# Fitting a nanobody to a putative D-mannonate oxidoreductase

A surface rich in charged side chains poses a chemical problem: those groups are well solvated, and a binder must compensate for the water it displaces. Our target, a putative D-mannonate oxidoreductase from Enterobacteriaceae, presents an acidic helix, a short strand, and a patch of mixed charge. All structures and outcomes here are computed, so each change in binding is a prediction rather than a measurement.

Target sequence: MQNTLLTAKATLPGYDRNKLVPRIVHLGFGAFHRAHQAVYADILAAEHGSDWGYTEVNLIGGEQQIADLNHQDKLYTVAEMSADAWTARVVGVVKQALHAQVDGLETVLEAMCEPQVAIISLTITEKGYCHSPATGELMLDTR

Starting nanobody: DVQLVESGGGLVQPGGSLRLSCAASESIERIFSLAWYRQGPGEQRELVAVITRDGSTKYADSVKGRFTISRDNAKNMVYLLMSNLRPEDTAVYYCNRKNFSPWGQGTQVTVSS

Folding the sequences together gives this model.
């Protein structure tokens, strides 16, 4: 039987996750980070022998997202589409997942200060900068 | 990264006691949070006890007053002293840094008459 629809395939981690070191602490476990930055790290681990792993942190909001990640052993799946198929990649580079309001801010700060940490990276969203326009009768002279 | 190996599980009667041990492959002195988890038959893994570097502890409600977590940084060991054991404490027990992966093999504790 041959189906003209896309064929789904999963790509499992091809490396020993025990050898990974959480050298990057990322603040904001968002979709762009999951689909791009962490996938790049996963490819480096699988194909180039990298030992660079992640501690993922949410500071405000996304408690369930971190809980879900922890319940699935810090593994998550990204869909990769091609012209004749899609495949699923299981990303395995997350070593630790924390939420400041669940695990405590002190736990997050200690993770950031561990001597193996080389990079602190952030996801900055538009929501973090937005204010209610209701407080802004401000737009009276916008032209 | 630090490897953590659990031991000390076994078969014990209700009301009995066990001490679980967790041996670290490297110094744990700088590790902020160390924890014991357990997973019963058909259940999700649950946090049982946490100890921080400063000695502060926190326990699941189901084990408060019966279990004691401790750490010995000089020996690179984490312990879980379990007292007044009940059949519902039957599980595979895991030692890990809080919210870390992957998991060790764990140590089986079985409480039955």
């Amino acid at each position: 039987m041959q189906n003209t629809l896309l064929t789904a395939k999963a790509t499992l981690p091809g490396y020993d996750r025990n050898k990974l070191v959480p050298r990057i602490v990322h603040l904001g476990f968002g979709a762009f980070h999951r689909a791009h930055q962490a996938v790049y790290a996963d490819i480096l681990a699988a194909e180039h022998g990298s030992d660079w792993g992640y501690t993922e942190v949410n500071l405000i909001g996304g408690e369930q997202q971190i809980a879900d990640l922890n319940h699935q052993d810090k593994l998550y799946t990204v869909a990769e589409m091609s012209a004749d198929a899609w495949t699923a990649r299981v990303v395995g580079v997350v070593k630790q997942a924390l939420h400041a309001q669940v695990d405590g801010l002190e736990t997050v700060l200690e993770a950031m200060c561990e001597p193996q940490v080389a990079i602190i990276s952030l996801t900055i969203t538009e929501k973090g900068y937005c204010h209610s326009p209701a407080t802004g009768e401000l737009m009276l002279d916008t032209r | 990264d630090v490897q953590l190996v659990e031991s000390g599980g076994g078969l014990v009667q209700p009301g009995g006691s066990l001490r679980l041990s967790c041996a670290a492959s490297e110094s744990i002195e700088r590790i902020f949070s160390l924890a014991w988890y357990r997973q019963g038959p058909g259940e999700q893994r649950e946090l049982v006890a946490v100890i921080t570097r400063d000695g502060s502890t926190k326990y699941a409600d189901s084990v408060k007053g019966r279990f004691t977590i401790s750490r010995d940084n000089a020996k690179n060991m984490v312990y879980l002293l379990m007292s007044n054991l009940r059949p519902e404490d039957t599980a595979v027990y895991y030692c890990n840094r809080k919210n870390f992966s992957p998991w060790g093999q764990g140590t089986q504790v079985t409480v039955s008459s």

Numbering is sequential along each chain, with no antibody scheme. Each step modifies the parent sequence, meaning the best design so far.

## Step 1: P102V

Binder Pro102, in CDR3, rests against target Arg17 and Asn18. With valine there, the design is far inferior by the score, and the parent sequence stays. No reliable pose emerges; proline's ring may help hold the loop in shape.

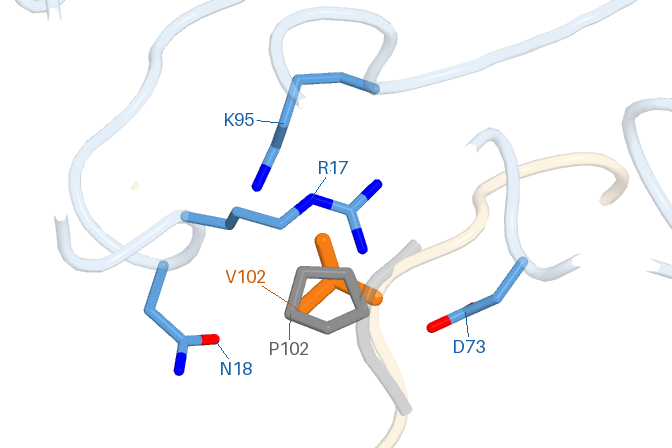
P102V is overlaid on the earlier pose, with the old side chain gray, the new one orange, and target Arg17, Asn18, Asp73 and Lys95 blue. Dashes in these pictures mark polar contacts in a single prediction; the discussion ignores those that don't recur across predictions.

## Step 2: R97M

Arg97 of CDR3 forms a salt bridge with target Glu114. Methionine makes the modelled interaction much weaker and is discarded. The binder cannot be placed with confidence, plausibly because methionine keeps much of arginine's length but none of its charge.

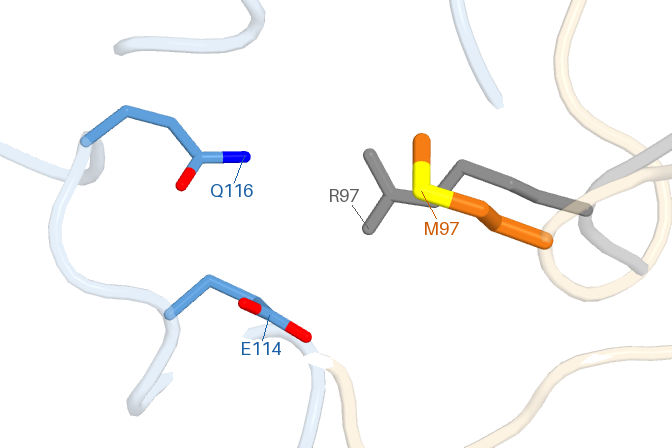
R97M is shown with target Glu114 and Gln116.

## Step 3: S101W

In CDR3, Ser101 hydrogen-bonds to target Asp73, Lys74 and Lys95. The tryptophan variant is superior by the score and becomes the parent sequence. Trp101 keeps the backbone pairing with Lys95 and lies against target Arg17, Asn18, Asp73, Lys74 and Lys95. Its broad ring probably gains enough packing to outweigh the lost serine hydrogen bonds.

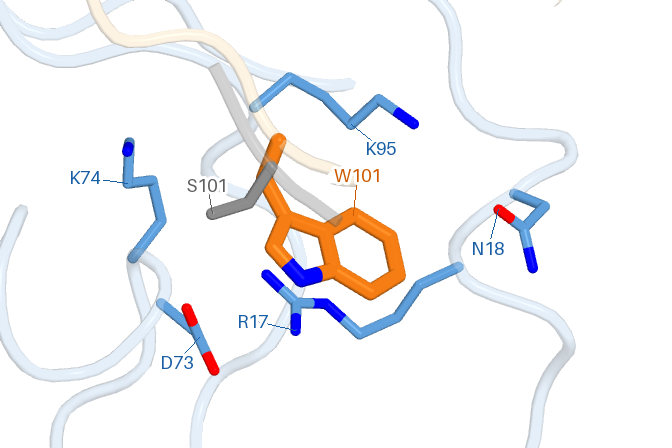
S101W appears among target Arg17, Asn18, Asp73, Lys74 and Lys95.

## Step 4: T52H, K58R and K98A

In CDR2, Thr52 grazes target Glu110, and Lys58 has no lasting partner. In CDR3, Lys98 contacts target Asp103 and Thr107 while its backbone hydrogen-bonds to Gln96. The modelled interaction gets much stronger, and all three substitutions are carried forward.

His52 now sits against target Glu106, Thr107 and Glu110, hydrogen-bonding to the last. Arg58 bonds to the target backbone at Val102 and Asp103, and Ala98 retains the Gln96 bond. Better coverage of the acidic helix is a likely explanation, though this step cannot apportion the credit.

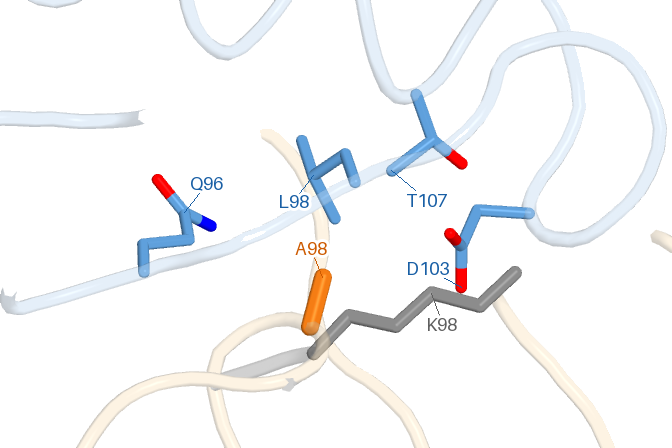
K98A is drawn with target Gln96, Leu98, Asp103 and Thr107.

## Step 5: N99H

Asn99 of CDR3 touches target Asn70, pairs backbone to backbone with Ala97, and hydrogen-bonds to Asp103. Histidine leaves the score essentially level, so asparagine stays. His99 preserves the Asn70 and Ala97 contacts, loses the Asp103 bond and gains one from its backbone to target Lys74, perhaps an even exchange.

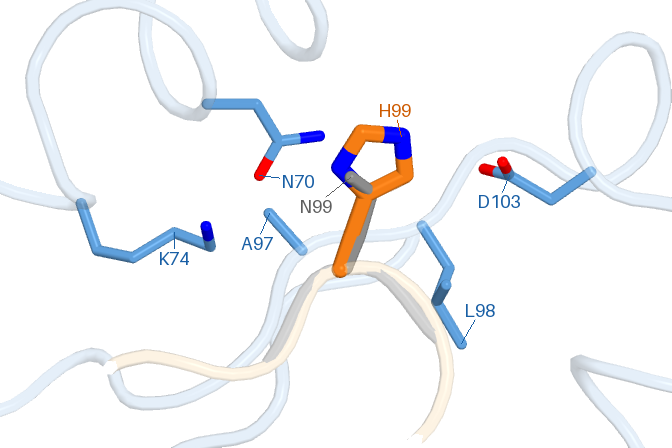
N99H is shown beside target Asn70, Lys74, Ala97 and Asp103.

## Step 6: A98G

Binder Ala98 hydrogen-bonds through its backbone to target Gln96. Removing its methyl group makes the modelled interaction much weaker, and alanine is retained. Gly98 loses that bond and only brushes target Leu98 and Thr107, while CDR1 loses contacts with Glu114 and Pro115. Glycine's flexibility may loosen a backbone that needs to be held still.

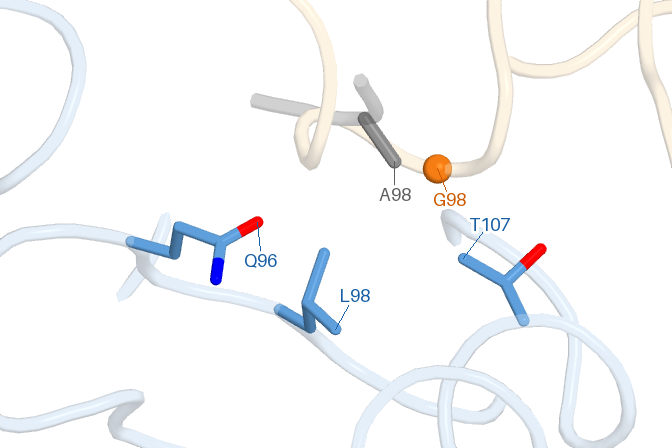
A98G appears with target Gln96, Leu98 and Thr107.

## Step 7: R97H

Binder Arg97 now combines its salt bridge to target Glu114 with a backbone hydrogen bond to Gln96. By the score, histidine is far inferior, and it is not kept. The prediction gives no dependable pose. Shorter and mostly neutral, histidine is probably a poor partner for this glutamate.

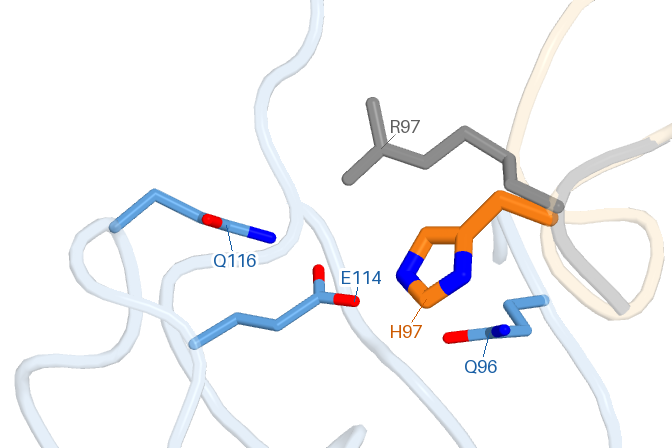
R97H is overlaid on the earlier pose near target Gln96, Glu114 and Gln116.

## Step 8: R97Y

Tyrosine next replaces the same arginine, the partner of target Gln96 and Glu114. The modelled interaction weakens sharply, so Arg97 remains. The binder shifts, Tyr97 scarcely reaches Gln96, and the salt bridge is gone. Together with methionine and histidine, this suggests that the position needs positive charge at the end of a long side chain.

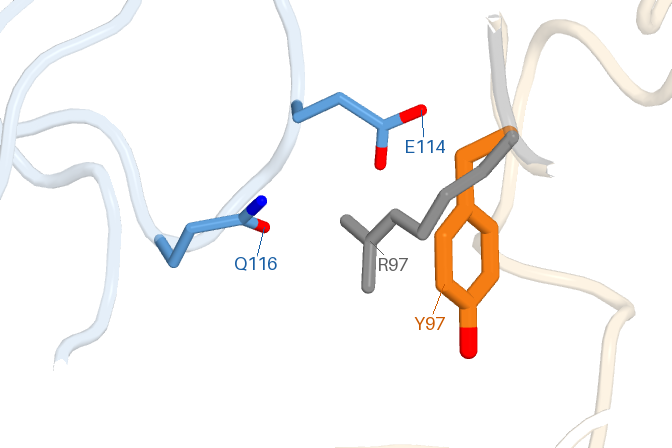
R97Y is drawn with target Glu114 and Gln116.

## Step 9: N99T

Binder Asn99, in contact with target Asn70, Ala97 and Asp103, becomes threonine. The variant is far inferior by the score and is dropped. There is no trustworthy pose to interpret. Unlike asparagine and histidine, threonine branches at its beta carbon, which might disturb the backbone pairing.

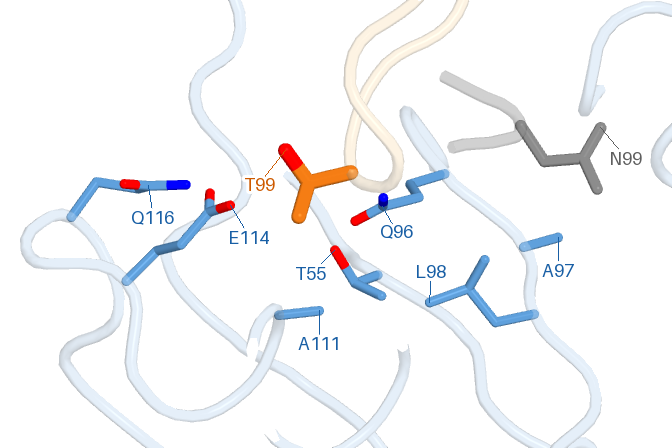
N99T is overlaid on the earlier pose, with target residues including Gln96, Ala97 and Leu98.

## Step 10: F32G

Phe32 of CDR1 lies against target Glu110, Cys113, Glu114 and Pro115, and its backbone hydrogen-bonds to Glu114. With glycine, the modelled interaction gets stronger, giving a new parent sequence.

The backbone bond survives without the ring. Around target Glu110, binder Arg53 gains packing and a salt bridge, while hydrogen bonds from Ser33, His52 and the Arg53 backbone disappear. Removing bulk may let the loops settle into a better charge pairing.

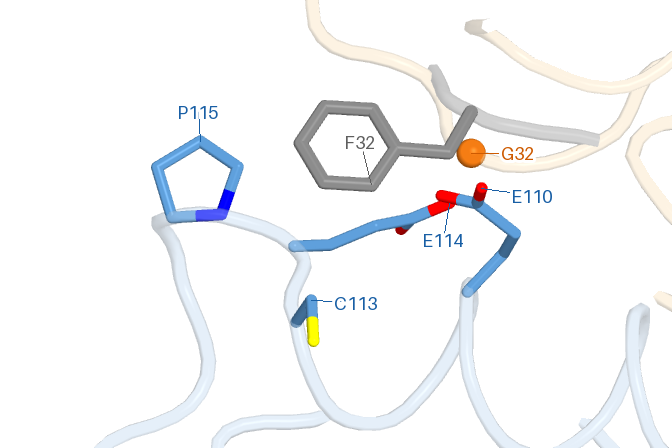
F32G is shown with target Glu110, Cys113, Glu114 and Pro115.

## Step 11: W101Y

Binder Trp101 covers target Arg17, Asn18, Asp73 and Lys95. Tyrosine is about equal by the score, and the parent sequence keeps tryptophan. Tyr101 gives up Asn18 but holds the other contacts and adds a backbone hydrogen bond to Lys95. Either aromatic ring appears to suit this patch.

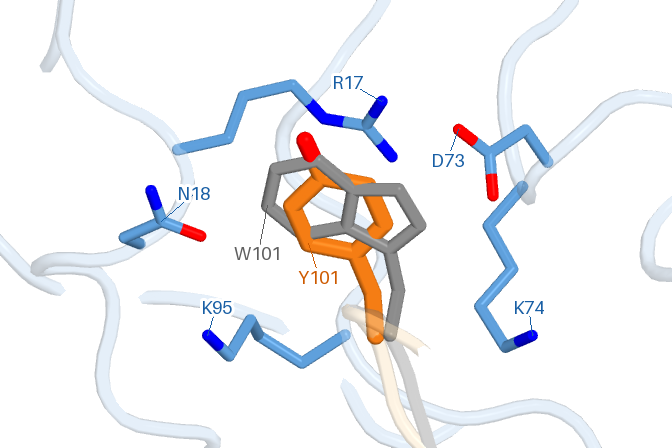
W101Y appears among target Arg17, Asn18, Asp73, Lys74 and Lys95.

## Step 12: R53N, N99H and W101Y

Arg53 of CDR2 forms a salt bridge with target Glu110, while binder Asn99 and Trp101 pair with the target backbone at Ala97 and Lys95. Substituting all three makes the modelled interaction much weaker, and none is kept.

Asn53 hardly meets Glu110, whereas His99 and Tyr101 maintain their backbone pairing. Since those two substitutions are each about neutral in earlier steps, suspicion falls on the lost salt bridge, although R53N is not tested alone.

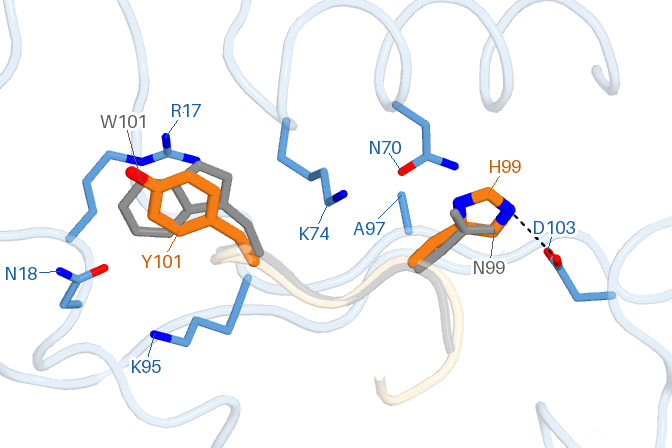
N99H and W101Y are drawn with target residues including Arg17, Asn70, Lys95, Ala97 and Asp103.

## Step 13: H52T, A98K and W101D

Binder His52 rests on the acidic helix, Ala98 bonds to target Gln96, and Trp101 covers the patch around target Asp73. The triple variant is far inferior by the score, leaving the parent sequence unchanged. No pose is convincing. Aspartate would remove the aromatic surface and might repel Asp73, but the two reversions could also contribute.

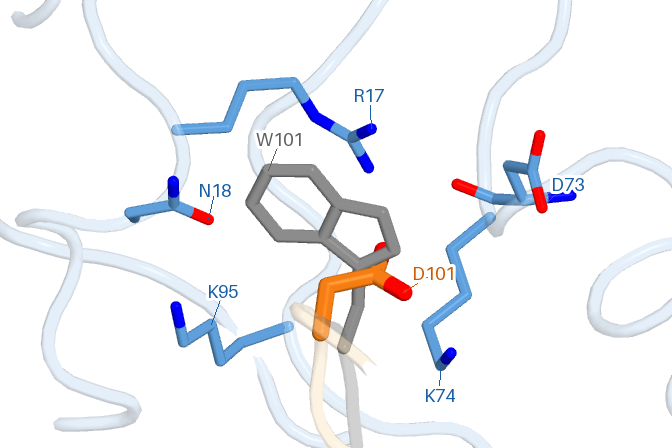
W101D is shown with target Arg17, Asn18, Asp73, Lys74 and Lys95.

## Step 14: A98R

Binder Ala98, whose backbone bonds to target Gln96, becomes arginine. A much weaker modelled interaction results, and alanine stays. Arg98 keeps that bond and touches target Thr107, while binder Arg53 loses its packing against Glu110 and Ser33 gains hydrogen bonds there. These contacts do not readily explain so large a drop; the extra bulk may be hard to accommodate.

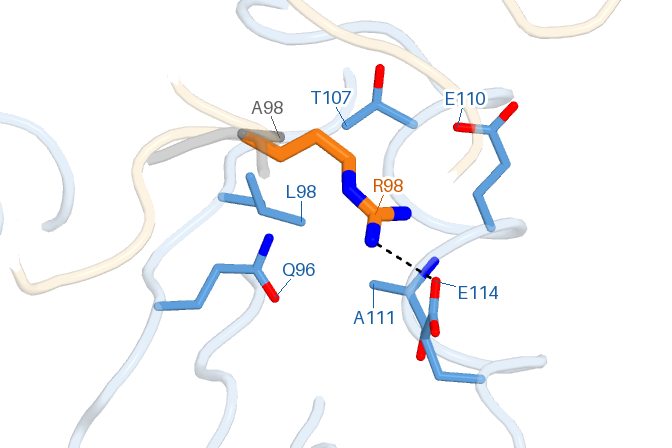
A98R appears with target residues including Gln96, Thr107 and Glu110.

## Step 15: V50L, D54E and P102K

In CDR2, Val50 skims target Thr107, and Asp54 lies near the like charges of Glu106 and Glu110. Binder Pro102 now only lightly touches target Asn18 and Lys95. By the score, this combination is far inferior, and it is set aside.

Without a reliable pose, the cause is unclear. Glutamate would leave the charge conflict in place, and losing Pro102 is already costly in step 1.

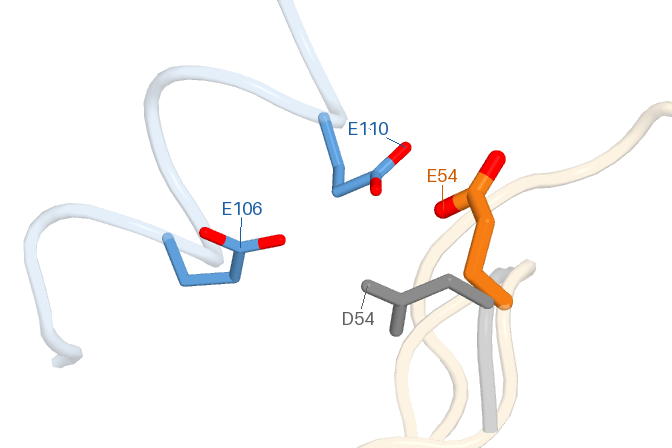
D54E is overlaid on the earlier pose beside target Glu106 and Glu110.

## Step 16: H52Y, N99L and W101D

Binder His52 contacts the acidic helix, Asn99 bonds to target Ala97 and Asp103, and Trp101 spans the mixed-charge patch. Replacing them greatly weakens the modelled interaction, so the parent sequence stands. The binder's placement is uncertain. W101D recurs from step 13, but its effect cannot be separated from the larger ring at 52 or the lost amide at 99.

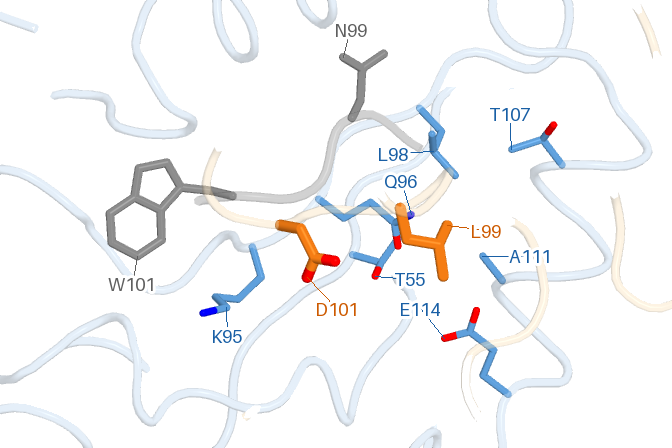
W101D and N99L are overlaid on the earlier pose, with target residues including Lys95, Gln96 and Leu98.

## Step 17: H52T

Binder His52, lying against target Glu106, Thr107 and Glu110, reverts to threonine. The variant is inferior by the score, and histidine is retained. Thr52 reaches only Glu110, and binder Arg53 loses its salt bridge, despite new helix contacts from Ser33. This isolates a benefit of histidine, which probably both covers the helix and helps position Arg53.

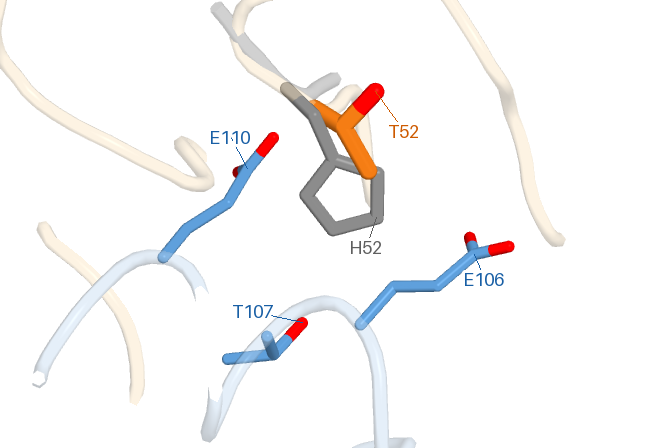
H52T is drawn with target Glu106, Thr107 and Glu110.

## What this target wants from a binder

The best design, from step 10, carries F32G, T52H, K58R, K98A and S101W. It is far superior to the start by the score, and its interface is predicted with confidence.

Final sequence: DVQLVESGGGLVQPGGSLRLSCAASESIERIGSLAWYRQGPGEQRELVAVIHRDGSTRYADSVKGRFTISRDNAKNMVYLLMSNLRPEDTAVYYCNRANFWPWGQGTQVTVSS

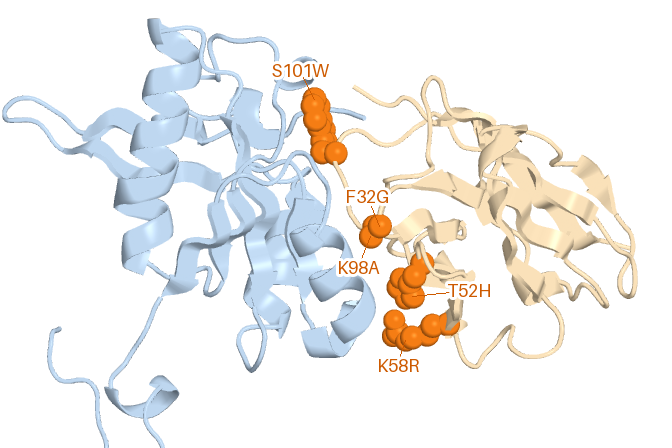
The final complex shows the target in pale blue and the binder in pale orange, with side chains that differ from the start as orange spheres.

In CDR3, the predictions favor a loop that hydrogen-bonds through its backbone along target Lys95 to Ala97. They favor arginine at binder position 97 to meet target Glu114, alanine at 98, asparagine or histidine at 99, and tryptophan or tyrosine at 101. Binder Phe100 rests against target Pro22, Lys95 and Gln96, though no substitution tests its importance.

Along the acidic helix, they favor binder His52 for packing and Arg53 for pairing with target Glu110, with glycine preferred over phenylalanine at 32. Binder Arg58 bonds to the helix backbone, but its individual contribution is unknown.

The predictions argue against replacing Arg97 with a neutral residue, putting glycine or arginine at 98 or threonine at 99, and giving up Pro102. Side-chain contacts alone are an incomplete guide here: the modelled interaction strengthens when the well-packed Phe32 ring goes, yet weakens greatly when Ala98 loses just a methyl group.